# Exploring a nanobody interface with HigB

The target is HigB, a bacterial endoribonuclease from Pseudomonadota. Its site is a largely helical surface mixing nonpolar, polar and charged side chains.

Target sequence: MIKNFRHKGIERFFKTGVTSGIQAKHAVKLRVQLTALNVAKKPSDMSAPSWKLHPLKGESLKGHWAISVNGNWRLTFKFEGEDVILVDYQDYH

Starting nanobody: QLQLVESGGGLVQAGGSMRLSCAASRNIGDMLTGWHRQAPGKQRELVAKIIIGVIMYADSVKGRFTISRDNTKNTVYLQMNSLKVEDTAVYYCAAYDFAVLSLYWGQGTQVTVSS

Predicted complex (target, then binder):
Amino acid sequence: MIKNFRHKGIERFFKTGVTSGIQAKHAVKLRVQLTALNVAKKPSDMSAPSWKLHPLKGESLKGHWAISVNGNWRLTFKFEGEDVILVDYQDYH
Amino acid sequence: QLQLVESGGGLVQAGGSMRLSCAASRNIGDMLTGWHRQAPGKQRELVAKIIIGVIMYADSVKGRFTISRDNTKNTVYLQMNSLKVEDTAVYYCAAYDFAVLSLYWGQGTQVTVSS
């Protein structure tokens, strides 16, 4: 289950549906991805082929994962047991 | 609109197996889909749900029931093994469409487990 977020806009979208803090064109896909993430228990649960699940590199990012939203936009997160923390939404240019 | 039609229910002896099917009238792609059940005199309860490849089961069926989905056939399945009398209920297929924020239900199929 998702326990916290790093990105305020994505948190507001997940909790309320308000899109003002995200790219509005991503809303349907983000809802699908966040709903899946909220029920996921391990990283491989997020392995839909089009999502391109991969671990983030770096010692400080151990246990962090990313999936593709659209274009350069990524949803990133860390599993802590069966819970998900530090959910973030970033444009990777 | 989305129509959901359950099939595969019936009478089965305890310890037996049964597979339920839910045929959707159109593509169920990224929808959250699942099975609920309602036993006589009880409230409807979640049995299993699936979104993309992410699956959740109720504790009472974990290890005995398997949900799966075939997107090319727009069909959701529930394989029920090691059936118990307490699994007797009407089983409903459900689908939530995130694009229109709408929840759809099937009409239900009866599963009766006899001792």

Numbering runs sequentially along each chain, not by an antibody scheme. Every structure and binding effect here is computed rather than measured. Each design makes substitutions in the template, the best nanobody so far, within its binding loops CDR1, CDR2 and CDR3.

## Design 1

Q: With isoleucine 51 to alanine and phenylalanine 98 to leucine, would the binder hold on more firmly?

A: No, less firmly, by prediction. In the template, Ile51 (CDR2) rests against HigB's Val32, Thr35 and Ala36, and Phe98 (CDR3) against its Arg31, Val32 and Thr35. The variant has no reliable placement; shrinking both may remove too much packing.

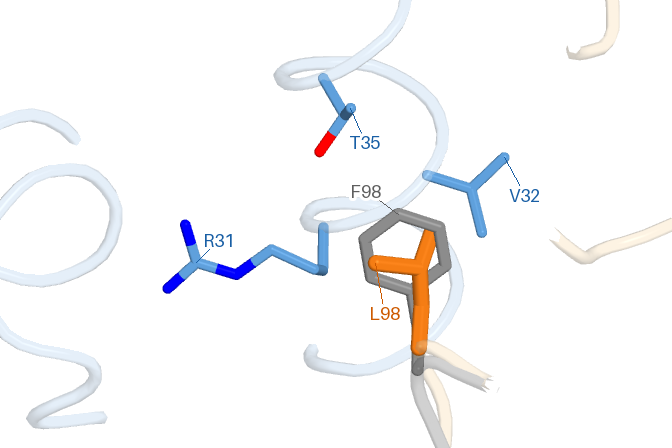
Phenylalanine 98 to leucine, overlaid on the earlier pose, with the old side chain gray, the new orange, and target Arg31, Val32 and Thr35 blue. Each close-up shows one of several predicted models, with close polar atoms joined by dashes; some don't hold up in repeat predictions, and the text doesn't count them.

## Design 2

Q: How does combining isoleucine 52 to arginine with phenylalanine 98 to isoleucine compare with the template?

A: It is predicted to underperform. Ile52 (CDR2) originally lies against target Trp51, and the variant's position is uncertain. Either charge beside that ring or the altered shape at 98 could be responsible.

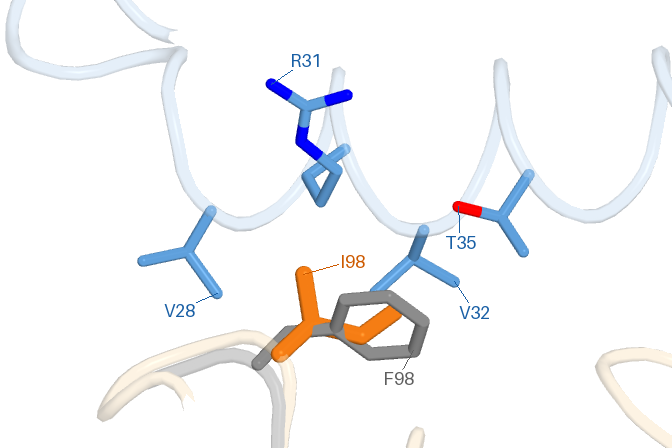
Phenylalanine 98 to isoleucine, overlaid on the earlier pose beside target Arg31, Val32 and Thr35.

## Design 3

Q: How do aspartate 30 to asparagine and isoleucine 52 to alanine alter recognition?

A: Predicted recognition improves greatly, and this becomes the template. Ala52 keeps the contact with target Trp51, while Asn30 (CDR1) only grazes target Val32, where aspartate packed. Less bulk or less charge beside nonpolar surface may help.

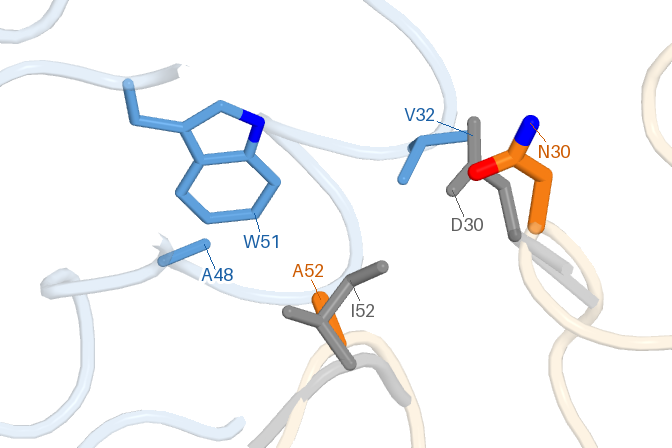
Isoleucine 52 to alanine and aspartate 30 to asparagine, with target Val32, Ala48 and Trp51.

## Design 4

Q: What is valine 54 to alanine likely to do to binding?

A: Greatly enhance it, by prediction, so the substitution stays. This CDR2 residue keeps target Val39 and Ala40 and trades Asp45 for Ala36, while binder Gly53 gains a backbone-to-backbone hydrogen bond with target Asp45. The smaller side chain probably lets the loop settle closer.

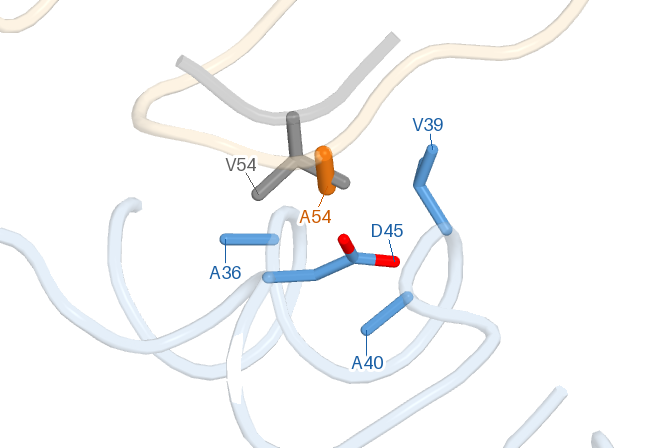
Valine 54 to alanine, with target Ala36, Val39, Ala40 and Asp45.

## Design 5

Q: Imagine the template with only alanine 54 to methionine. How would affinity compare?

A: Predicted affinity is far lower. Alanine's fit against target Ala36, Val39 and Ala40 gives way to an uncertain placement, suggesting too little room for a long side chain.

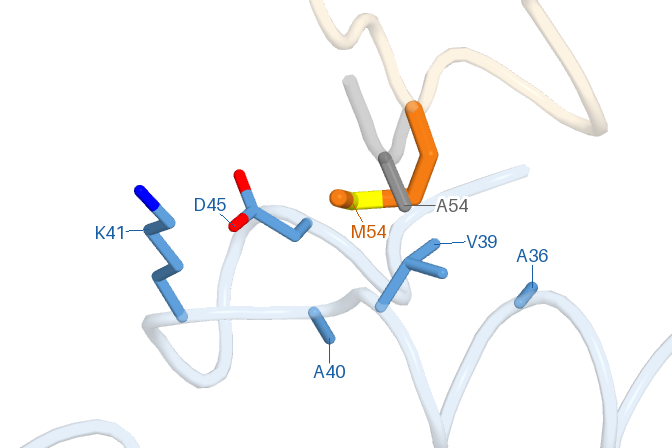
Alanine 54 to methionine, with target Ala36, Val39 and Ala40.

## Design 6

Q: Alanine 52 to valine plus alanine 99 to threonine makes a better binder. Agree or disagree?

A: Disagree; predicted binding is about equal, and the template stands. Val52 reaches target Ala48 as well as Trp51, and residue 99 (CDR3) still skims target Val28. Losing the Gly53 hydrogen bond and Ala54's contact with target Ala36 may offset the added packing.

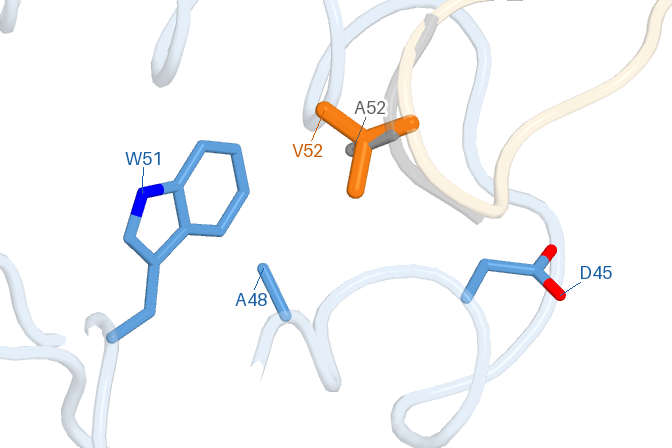
Alanine 52 to valine, with target Asp45, Ala48 and Trp51.

## Design 7

Q: Would isoleucine 51 to tryptophan, alanine 52 to methionine and glycine 53 to tyrosine give a firmer hold?

A: No, the modelled hold is far weaker. These template residues meet HigB at Val32, Thr35, Ala36, Val39, Asp45 and Trp51. Enlarging all three leaves no dependable pose, probably through crowding.

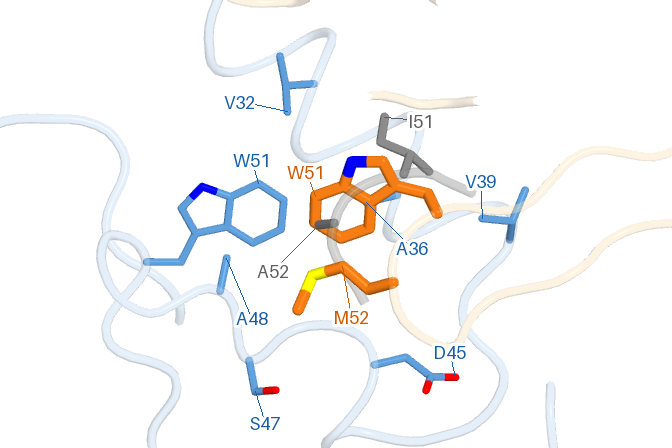
Isoleucine 51 to tryptophan and alanine 52 to methionine, with target Val32, Ala36, Val39 and Trp51.

## Design 8

Q: How does pairing phenylalanine 98 to valine with leucine 101 to phenylalanine measure up?

A: It is expected to underperform the template. Both CDR3 positions keep their target partners: Arg31, Val32 and Thr35 for 98, and Arg31 for 101. Asn30 gains packing against target Val32, but Gly53 loses its hydrogen bond. These contacts do not clearly explain the decline.

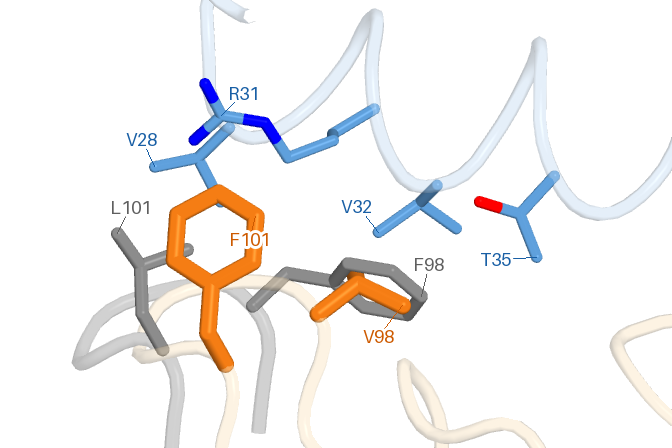
Phenylalanine 98 to valine and leucine 101 to phenylalanine, with target Arg31, Val32 and Thr35.

## Design 9

Q: How does alanine 52 to aspartate alter recognition?

A: Computed recognition worsens sharply. Alanine sits against target Trp51, whereas the aspartate variant cannot be placed reliably. A carboxylate probably pays heavily for shedding water beside that ring.

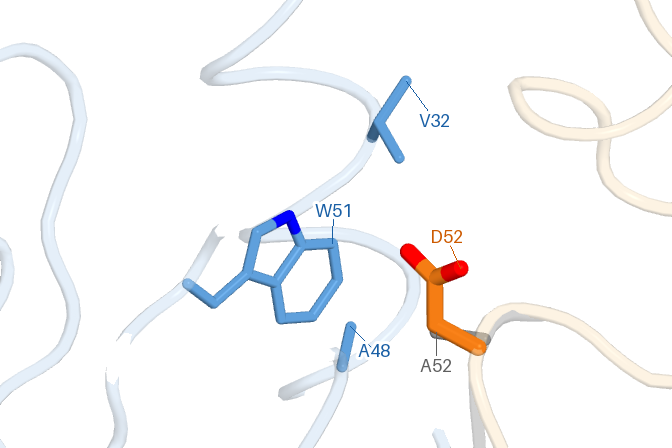
Alanine 52 to aspartate, overlaid on the earlier pose beside target Val32, Ala48 and Trp51.

## Design 10

Q: What are glycine 29 to aspartate, isoleucine 51 to valine and phenylalanine 98 to leucine likely to do?

A: Enhance predicted binding; all three carry forward. Leu98 keeps phenylalanine's partners and adds a backbone hydrogen bond to target Arg31. Val51 releases target Val32 but retains Thr35, Ala36 and Val39, and residue 29 still makes no lasting contact.

Binder Asn30 and Ala99 settle against target Val32 and Val28 respectively, although Gly53's hydrogen bond goes. Modest trimming may improve the fit, but no single substitution can be credited.

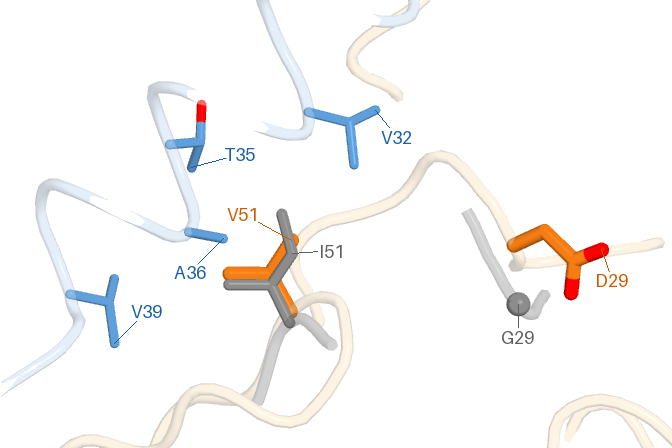
Isoleucine 51 to valine and glycine 29 to aspartate, with target Val32, Thr35, Ala36 and Val39.

## Design 11

Q: Imagine adding glycine 53 to arginine and isoleucine 55 to lysine. How would affinity compare?

A: Predicted affinity is higher, making this the template. Where glycine only brushed target Asp45, Arg53 lies against target Ser47 and Ala48 and hydrogen-bonds to the serine. Residue 55 remains marginal to target Val39.

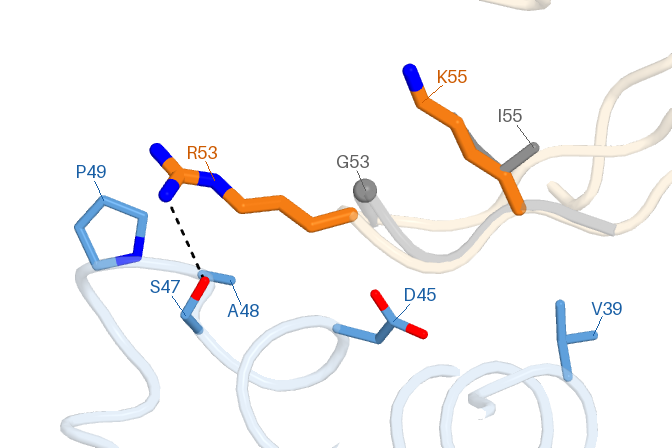
Glycine 53 to arginine and isoleucine 55 to lysine, with target Val39, Asp45, Ser47 and Ala48.

## Design 12

Q: Arginine 53 to valine, lysine 55 to threonine and methionine 56 to glycine improve the binder. Agree or disagree?

A: Disagree; the prediction is about equal. Val53 packs against target Asp45 and Ser47 without arginine's hydrogen bond, and Ala54 loses target Ala40. Thr55 and Gly56 only graze target Val39, but binder Lys49 now leans on it, perhaps replacing Met56's contact.

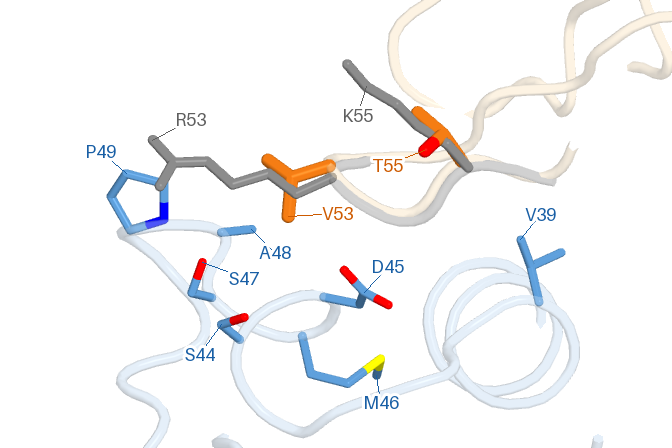
Arginine 53 to valine and lysine 55 to threonine, with target Val39, Asp45 and Ser47.

## Design 13

Q: Would just arginine 53 to valine and lysine 55 to threonine tighten the hold?

A: No, the modelled hold is about as firm, so the template stays. Val53 again meets target Asp45 and Ser47, and Ala54 swaps target Ala40 for Asp45. The similar outcomes with and without Met56 suggest that its side chain is dispensable here.

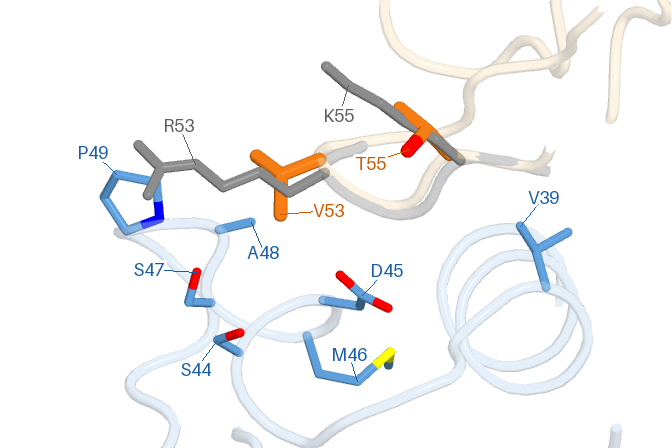
Arginine 53 to valine and lysine 55 to threonine, beside target Val39, Asp45 and Ser47.

## Design 14

Q: How does a design with valine 51 to isoleucine, arginine 53 to alanine and methionine 56 to glutamine fare?

A: It is predicted to match the template, which remains. Ile51 regains target Val32, Ala53 meets target Asp45 instead of Ser47 and Ala48, and Gln56 scarcely reaches target Val39. Gains and losses may cancel, or each may matter little.

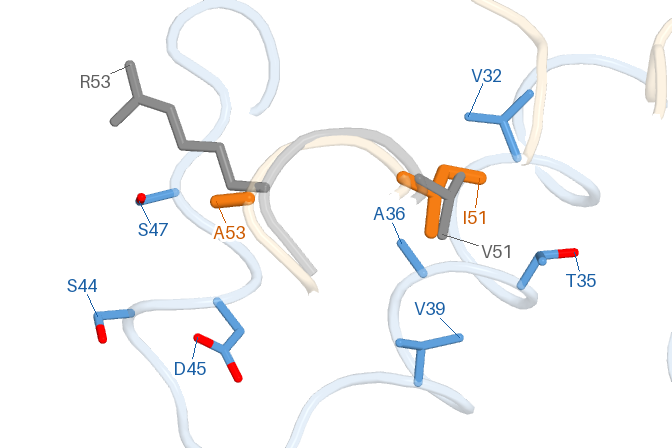
Valine 51 to isoleucine and arginine 53 to alanine, with target Val32, Asp45 and Ser47.

## Design 15

Q: How do lysine 49 to asparagine and alanine 52 to glycine alter recognition?

A: Predicted recognition becomes far worse, with no trustworthy pose. In the template, Lys49 (CDR2) hardly contacts target Val39, while Ala52 rests on target Trp51. Glycine removes that methyl group and may loosen the loop, though Asn49 could also contribute.

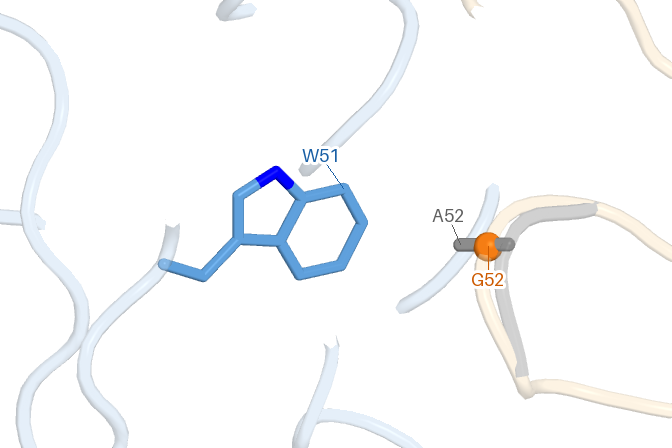
Alanine 52 to glycine, with target Trp51.

## Design 16

Q: What is lysine 55 to isoleucine likely to do to binding?

A: Little, by prediction, so lysine stays. Either residue merely skims target Val39. This reversal points to position 53 as the source of design 11's gain.

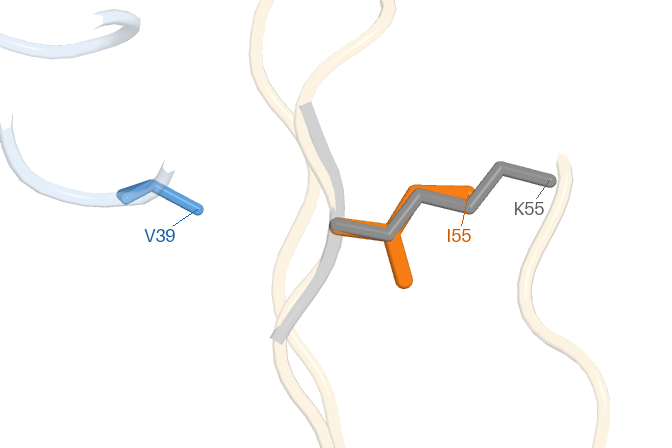
Lysine 55 to isoleucine, with target Val39.

## Design 17

Q: Imagine a version differing only by leucine 98 to tyrosine. How would affinity compare?

A: Computed affinity is far lower. Tyr98 keeps leucine's packing partners and hydrogen-bonds to target Thr35, but loses the backbone bond to target Arg31. Binder Asn30, Leu32 and Val51 lose target Val32, Thr35 and Val39 respectively. The longer, hydroxyl-tipped side chain may wedge the surfaces apart.

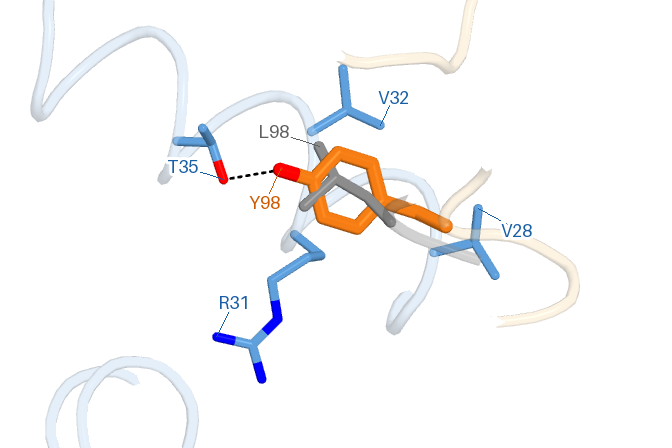
Leucine 98 to tyrosine, with target Arg31, Val32 and Thr35.

## Design 18

Q: Arginine 53 to glutamate, alanine 54 to arginine and leucine 101 to proline make a better binder. Agree or disagree?

A: Disagree; predicted binding is far worse. Glu53 and Arg54 hydrogen-bond to the backbone of target Asp45 and Val39 respectively, but Arg54 sits near target Lys41, another positive charge. Pro101 loses target Arg31, and binder Leu32 and Val51 shed contacts too. Repulsion and poorer packing plausibly outweigh the new bonds.

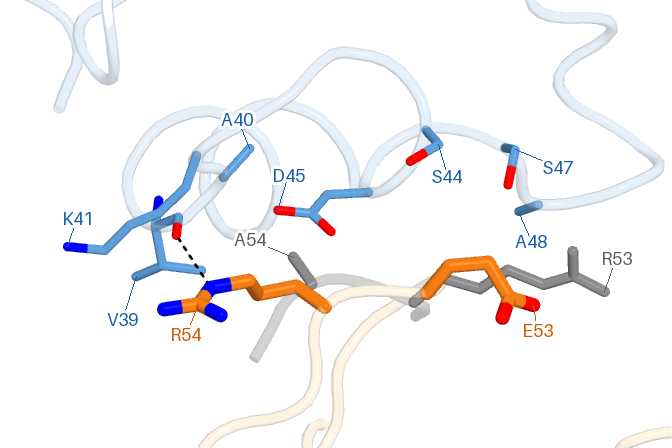
Alanine 54 to arginine and arginine 53 to glutamate, with target Val39, Lys41 and Asp45.

## Design 19

Q: With leucine 101 to isoleucine, would the binder hold on more firmly?

A: No, the predicted hold is about the same, and leucine stays. Both isomers lie against target Arg31, probably offering similar nonpolar surface.

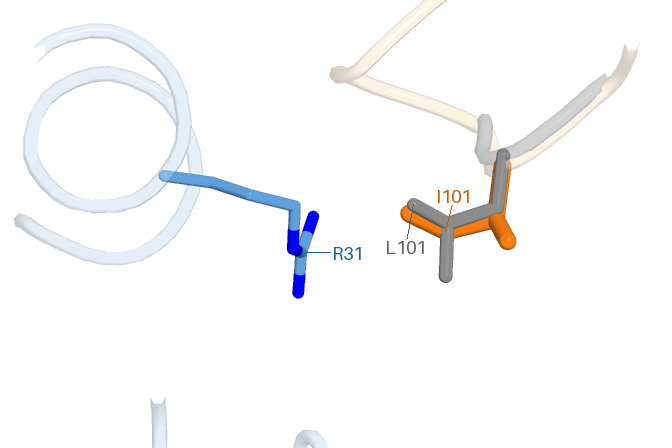
Leucine 101 to isoleucine, with target Arg31.

## What HigB wants from a binder

Design 11 is the best overall, with a confidently modelled interface and far better predicted binding than the start. It accumulates the substitutions of designs 3, 4, 10 and 11.

Final sequence: QLQLVESGGGLVQAGGSMRLSCAASRNIDNMLTGWHRQAPGKQRELVAKIVARAKMYADSVKGRFTISRDNTKNTVYLQMNSLKVEDTAVYYCAAYDLAVLSLYWGQGTQVTVSS

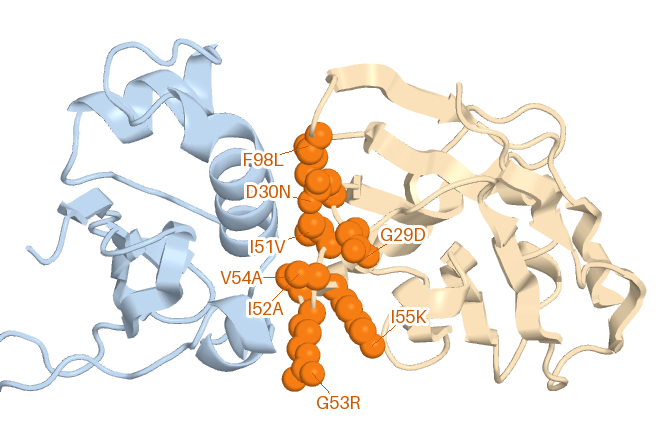
The whole final complex, with HigB pale blue, the nanobody pale orange and side chains differing from the start as orange spheres.

The predictions favor compact nonpolar side chains at the heart of the interface. In CDR2, that means valine or isoleucine at 51 against target Thr35, Ala36 and Val39, alanine or valine at 52 against target Trp51, and alanine at 54 against target Ala36, Val39 and Ala40. In CDR3, they favor leucine at 98 against target Arg31, Val32 and Thr35, and leucine or isoleucine at 101 against that arginine.

At binder position 53, arginine is favored over glycine, although designs containing valine or alanine do comparably. Positions 55 and 56 appear tolerant. The predictions argue against aspartate at 52, long side chains at 54, tyrosine at 98 and making 51 through 53 bulky together, and they suggest that a new hydrogen bond is poor compensation for disturbed packing.